# Mutations in a minibinder directed at a RelE/ParE family toxin

The target is a type II toxin-antitoxin system RelE/ParE family toxin from Deinococcus, or possibly one domain of it.

Target sequence: MPTHTIAFDPGAQADLNKLDPTTRTQIDKALVRLASNPNLGKPLKKPLAGLYSLHAARKRYRIVYDIDTASATITVLAIGARQSGKRSDPYATTRRRA

Starting binder sequence: SKREELRRRVIEIIEGAGISVTWVPDPEGILFNAPALLSDETIEEIRRVADELGFELLVAPIIETSTLLLFTEPKKSQ

Computed backbone of the complex, before any changes:
């Protein structure tokens, strides 16, 4: 399976830039593994059907992304802490940005 | 140590191409971040070092920004 190139939507780039260095390292590690195996994440259900989620940083964070197999590109849409009832939930953020 | 030799040689290759690089240790190996897209030729030179020293290499190009490289020790080296 070909290595995918990673692209960031502007909102996801902003999410990435806000991370502390230790968390950023764990997210970067997850992105490298994802580029080599896009199927590491799980498909999301409506209203985000067609997108994927990967847990990172000891499952404290989720990476929401889209896969374009034809161009071998993964587009990261949101990165955020996995927290019930919090505004920074990446699923809620992705819905607002979509 | 093989990790120290890997780090030294990978830094030499990337900096030799005119690109600064940062790295952090990881329990499974070493993660590098080069703030440019590395050429195929440069990546292949790095892959040869990984093979020589017994590391697995995963590469993630980040469009128009950078290249992430994750080196890990494979199970057979335990």
């Amino acid at each position: 399976m070909p290595t995918h190139t990673i692209a960031f939507d502007p909102g996801a780039q902003a999410d990435l830039n806000k991370l502390d260095p230790t968390t950023r390292t764990q997210i970067d590690k997850a992105l490298v593994r994802l580029a080599s195996n896009p199927n590491l994440g799980k498909p999301l259900k409506k209203p985000l059907a067609g997108l994927y989620s990967l847990h990172a940083a000891r499952k404290r964070y989720r990476i929401v992304y889209d896969i374009d197999t034809a161009s071998a590109t993964i587009t990261v849409l949101a990165i955020g802490a996995r927290q019930s009832g919090k505004r920074s939930d990446p699923y809620a953020t992705t819905r607002r940005r979509a | 140590s093989k990790r120290e030799e890997l780090r030294r040689r990978v830094i030499e290759i990337i900096e030799g191409a005119g690109i600064s690089v940062t790295w952090v240790p990881d329990p499974e190996g070493i993660l590098f971040n080069a703030p440019a897209l590395l050429s195929d030729e440069t990546i292949e030179e790095i892959r040869r070092v990984a093979d020589e020293l017994g590391f697995e290499l995963l590469v993630a190009p980040i469009i128009e920004t950078s290249t992430l490289l994750l080196f890990t020790e494979p199970k057979k080296s335990q």

Every structure, and every gain, loss or lack of change in binding, is a computed estimate rather than a measurement.

1. The binder mutant p.Leu31Ser + p.Ile63Val + p.Leu70Asn is predicted to weaken binding greatly. Val63 preserves the loop's contacts with target Thr5 and Ala7 and its backbone hydrogen bond to Ile6. In the binder's fourth strand, Asn70 still meets target Val32 but loses Arg33, as does the salt bridge from binder Glu28. Ser31, in the second strand, grazes less of the target than leucine does. Replacing two leucines with polar residues may cost hydrophobic packing, although no single mutation can be blamed.

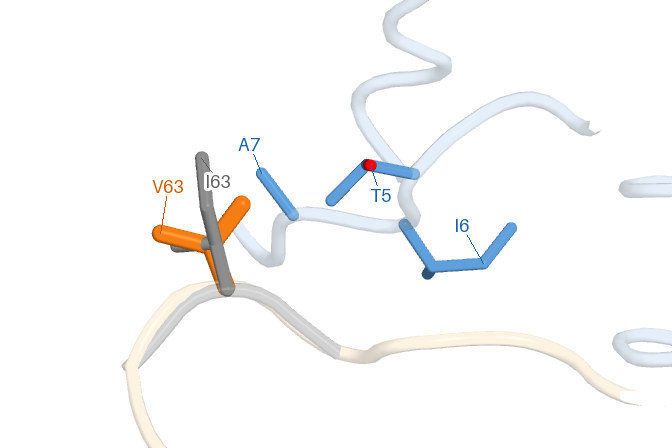
The p.Ile63Val site beside target Thr5, Ile6 and Ala7, with the old side chain gray, the new one orange and target residues blue. Each close-up shows one of several predicted models, with close polar atoms joined by dashes; only those that persist from model to model count as bonds in the text.

2. With p.Val24Thr, expected affinity is essentially unchanged. Both residues rest against target Thr25 from the binder's first strand, and their similar branched shapes probably explain the tolerance. The parent sequence, meaning the best design so far, remains the starting one.

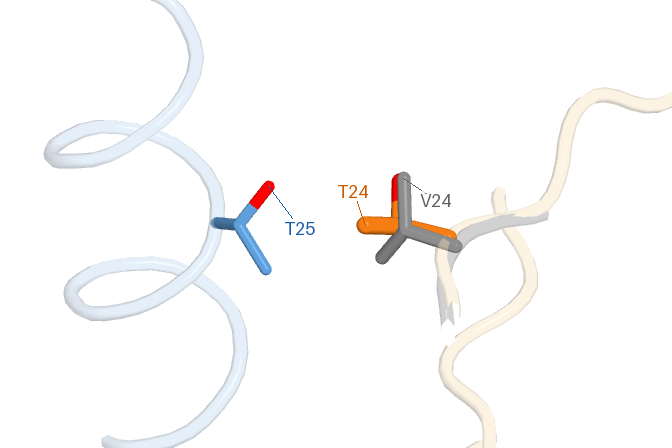
The p.Val24Thr mutation beside target Thr25.

3. The mutant p.Asp26Thr + p.Glu28Asp scores far below the parent sequence. In the parent, binder Asp26 forms a salt bridge with target Lys29, and the nearby loop residue Glu28 pairs with Lys29 and Arg33. Removing one charge and shortening the other side chain could undo this pairing, but the mutant cannot be placed reliably on the target, so its contacts are unknown.

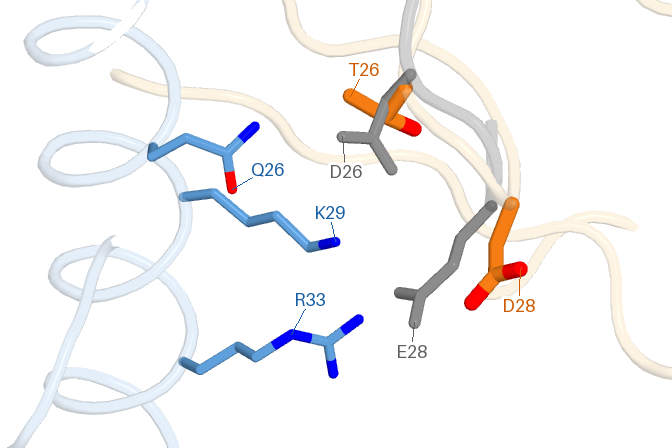
The p.Asp26Thr + p.Glu28Asp mutant overlaid on the parent's pose, with target Gln26, Lys29 and Arg33.

4. Introducing p.Asn33Glu makes little difference to predicted binding and is not retained. Binder Asn33, in the second strand, only brushes target Asp28. Glutamate puts a like charge nearby, apparently at little cost in this peripheral position.

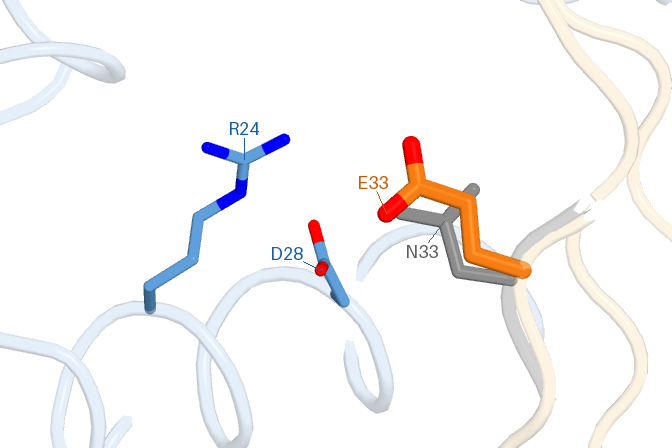
The p.Asn33Glu mutation near target Arg24 and Asp28.

5. A large reduction in affinity is expected for p.Leu58Val + p.Ile62Pro + p.Leu70Tyr. In the parent sequence, binder Leu58 lies against target Arg33, Ile62 against Ile6 and Phe8, and Leu70 against Val32 and Arg33. The mutant has no dependable binding geometry. Proline may distort the third strand where it pairs with the target, but its effect cannot be separated from the other two changes.

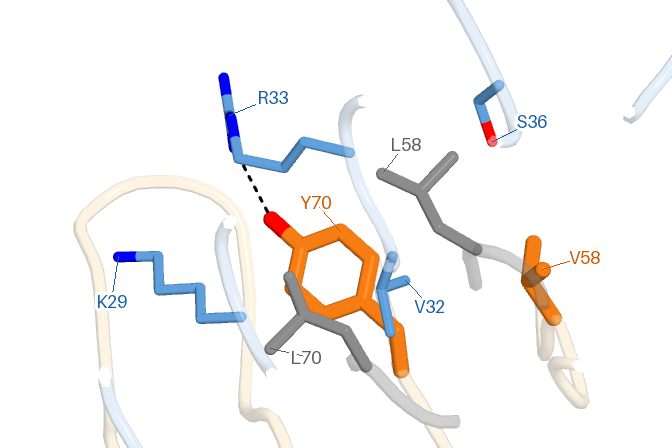
The p.Leu58Val and p.Leu70Tyr mutations with target Lys29, Val32, Arg33 and Ser36.

6. On its own, p.Leu70Ile is predicted to weaken binding sharply. The binder side chain keeps target Val32 but exchanges Arg33 for Lys29. Because the two residues are isomers, the result suggests that shape matters here as well as hydrophobicity, with leucine better able to reach along the target helix.

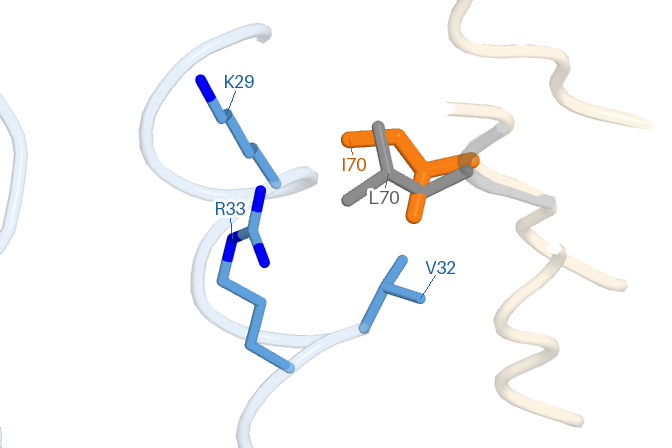
The p.Leu70Ile mutation against target Lys29, Val32 and Arg33.

7. The mutation p.Thr65Pro is expected to enhance affinity and enters the parent sequence. Neither residue at this binder loop position makes a lasting target contact, and binder Val24 loses its contact with target Thr25. Proline may stiffen the loop between the third and fourth strands, but the contacts do not explain the gain.

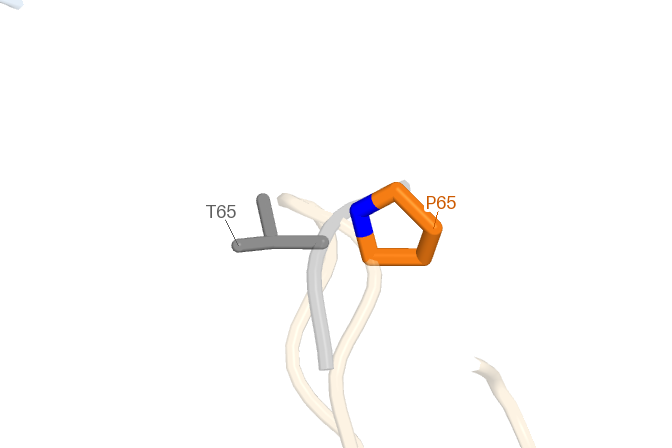
The p.Thr65Pro mutation, with no target residue near enough to draw.

8. The combination p.Glu12Ser + p.Arg48Lys + p.Ile63Leu scores above the parent sequence, and all three mutations are carried forward. Binder positions 12 and 48 lie in helices and make no persistent target contact. Leu63 gives up target Ala7 while keeping Thr5 and the backbone hydrogen bond to Ile6. These contacts offer no clear reason for the improvement, and the credit cannot be divided.

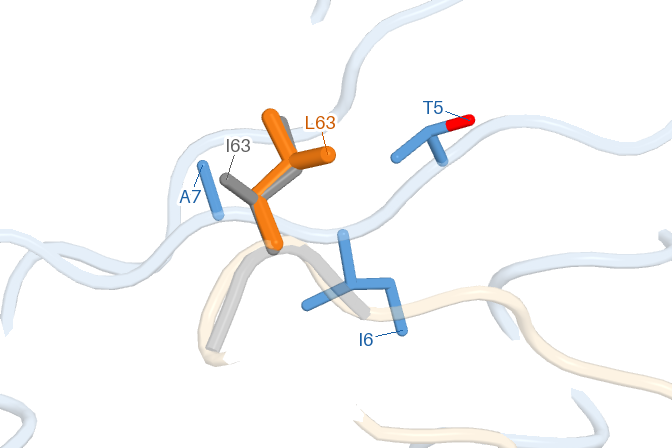
The p.Ile63Leu mutation beside target Thr5, Ile6 and Ala7.

9. Binding is predicted to weaken severely with p.Leu58Val + p.Val59His + p.Ile62Arg, for which no trustworthy complex emerges. All three lie in the binder's third strand. Valine shortens the side chain that meets target Arg33, histidine adds bulk where Val59 skims target Thr3, Val32, Ala35 and Ser36, and arginine brings charge to the site facing Ile6 and Phe8. Losing that hydrophobic fit is one plausible cause, though p.Leu58Val, shared with mutant 5, is another.

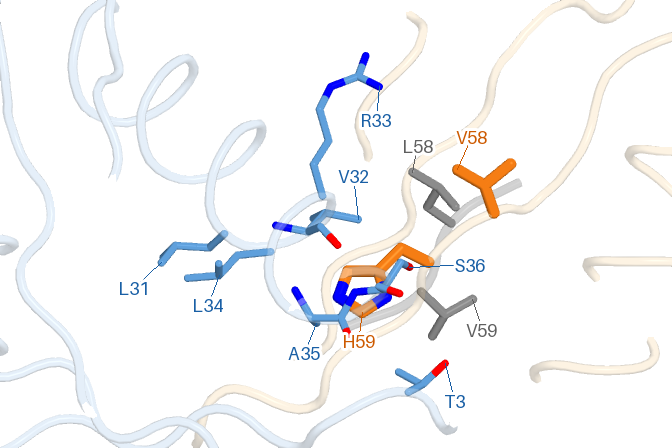
The p.Leu58Val and p.Val59His mutations overlaid on the parent's pose, near target residues including Thr3, Val32, Arg33 and Ser36.

10. The mutant p.Val49Ala + p.Thr67Tyr scores well below the parent sequence. Neither binder position, in the second helix and fourth strand respectively, holds a stable target contact before or after. However, binder Leu58 and Leu70 both lose target Arg33, with Leu58 moving to Val32, which suggests an indirect disturbance of the interface.

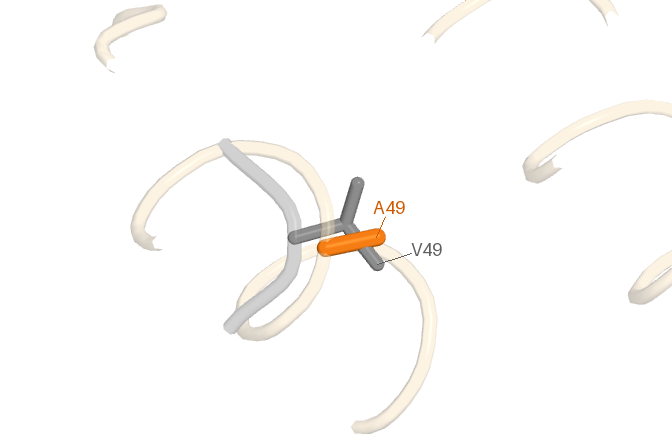
The p.Val49Ala mutation, with no target residue within drawing range.

11. The single mutation p.Leu68Thr is expected to reduce affinity substantially. Binder Leu68 spans target Asp28 and Val32, whereas the shorter, more polar threonine reaches only Val32. The binder shifts and finds some new contacts, but its Ala60 leaves target Val32, and its Pro61 loses both target Thr5 and the backbone hydrogen bond to Ile6. In this parent sequence, leucine appears to help hold the strand pairing in place.

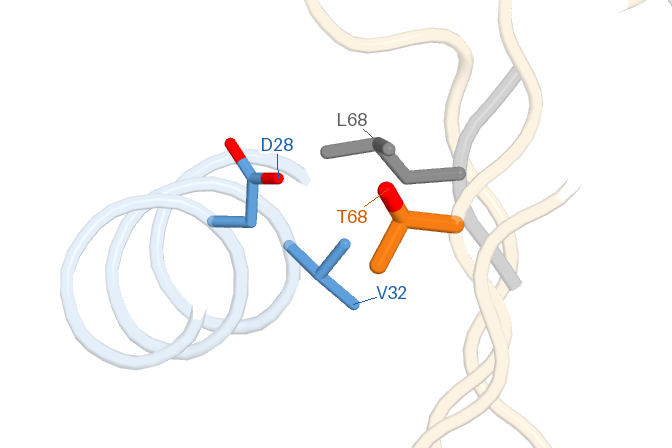
The p.Leu68Thr mutation beside target Asp28 and Val32.

12. Taken alone, p.Thr67Tyr is predicted to weaken binding markedly. The ring finds no lasting partner on the target. Binder Leu58 gains target Val32, but Pro61 loses target Thr5 and Leu70 loses Arg33. The bulkier residue seems to unsettle the sheet, and it may account for much of the loss in mutant 10.

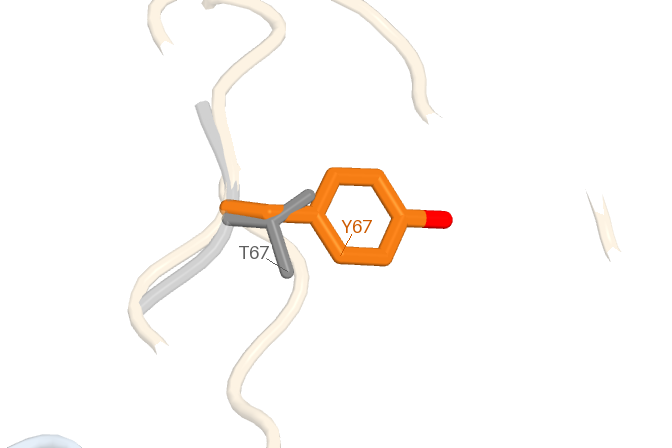
The p.Thr67Tyr mutation, with no target residue close enough to show.

13. The pair p.Thr67Tyr + p.Ser77Glu also scores far below the parent sequence. Binder Glu77, in the terminal loop, stays clear of the target like the serine it replaces. The contact changes repeat those of mutant 12, so the added charge appears to offer no compensation.

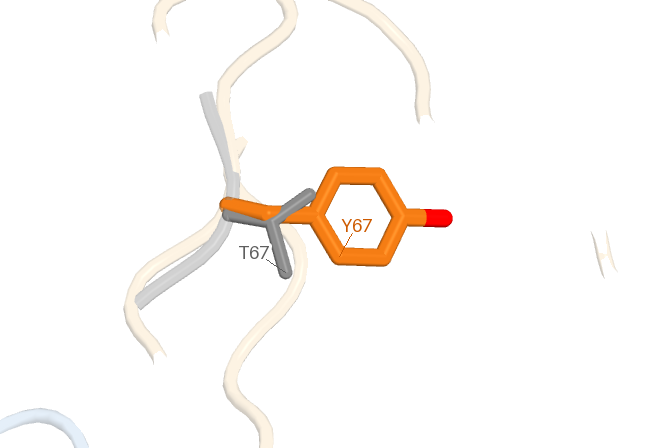
The p.Thr67Tyr site in this double mutant, with no target residue drawn.

14. Together, p.Thr67Tyr + p.Leu68Thr are expected to enhance affinity, although each alone is strongly unfavorable, and this mutant becomes the parent sequence. Binder Tyr67 now lightly touches target Phe8, Leu16 and Arg24. Binder Thr68 and Leu70 release the target helix, while Leu69 gains target Asp28. Binder Asp26 adds a hydrogen bond to target Gln26, and binder Glu28 forms a salt bridge with Lys29. The transfer of contacts to a neighboring residue suggests that the fourth strand adopts a new arrangement, favorable only when both mutations are present.

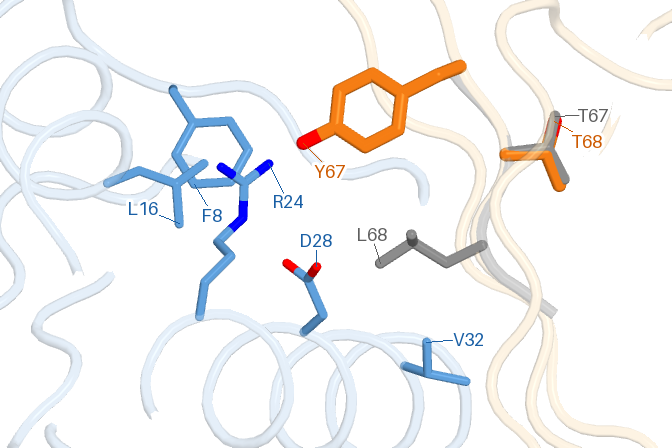
The p.Thr67Tyr + p.Leu68Thr mutations with target Phe8, Leu16, Arg24, Asp28 and Val32.

15. The mutation p.Ala60Thr is predicted to weaken binding. In the binder's third strand, threonine keeps alanine's contact with target Val32, adds Ala35 and hydrogen-bonds to the backbone of His4. Binder Leu69, however, loses target Val32. The larger side chain may crowd this hydrophobic patch at a cost that the new bond does not repay.

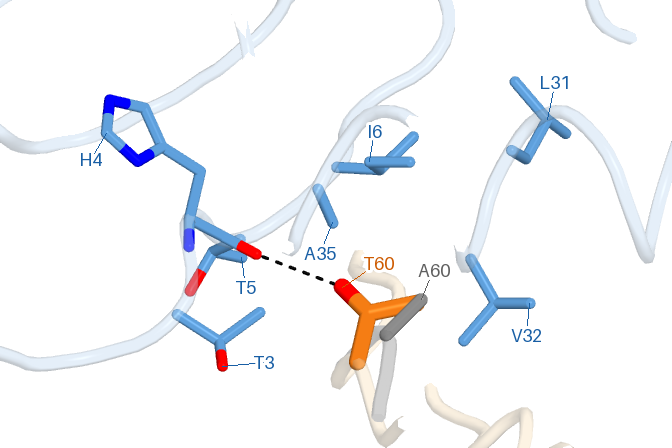
The p.Ala60Thr mutation among target residues including His4, Val32 and Ala35.

16. The mutant p.Pro61Thr + p.Phe71Leu scores below the parent sequence. Binder Thr61 keeps the backbone hydrogen bond to target Ile6 but lacks proline's contacts with Thr3 and Thr5. Binder Phe71 lies across target Lys29 and Val32, whereas Leu71 meets Val32 and Arg33. Binder Asp26 also loses its bond to target Gln26, and binder Glu28 loses both salt bridges. Either ring could be supporting this network, as the mutations are not tested separately.

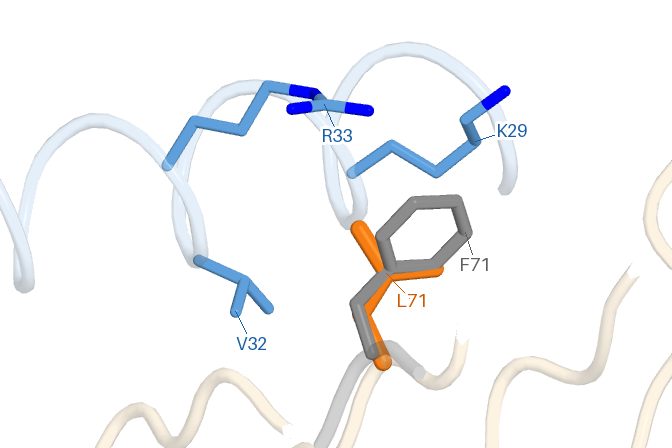
The p.Phe71Leu mutation beside target Lys29, Val32 and Arg33.

The best design overall is mutant 14, which carries p.Glu12Ser + p.Arg48Lys + p.Ile63Leu + p.Thr65Pro + p.Thr67Tyr + p.Leu68Thr. It is predicted to bind far more strongly than the starting binder, with a confidently modelled interface.

Final binder sequence: SKREELRRRVISIIEGAGISVTWVPDPEGILFNAPALLSDETIEEIRKVADELGFELLVAPILEPSYTLLFTEPKKSQ

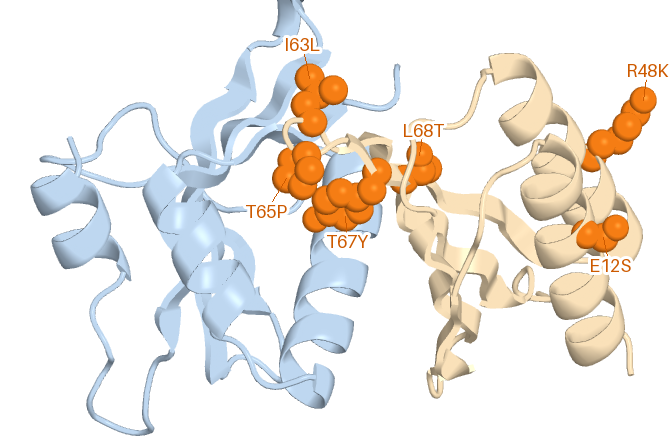
The final complex, with the target pale blue, the binder pale orange and side chains that differ from the start as orange spheres.

The predictions favor a binder that pairs with the target's strand and covers the adjacent helix. Binder Pro61 and Leu63 make backbone hydrogen bonds to target Ile6, while hydrophobic Ile62 covers Ile6 and Phe8. Around target Val32, the preferred surface combines a small residue at binder position 60 with larger nonpolar ones, Leu69 and Phe71, and binder Leu58 lies alongside target Arg33. Acidic side chains at binder positions 26, 28 and 73 complement target Lys29 and Arg33. Away from the contact surface, proline is favored at binder position 65.

The predictions disfavor enlarging binder Ala60 to threonine, and also the combinations that disturb the acidic pair at 26 and 28, replace Leu58 and Ile62, or remove the rings at 61 and 71. They favor Tyr67 and Thr68 only as a pair, so a mutation in this strand is best judged together with its neighbors.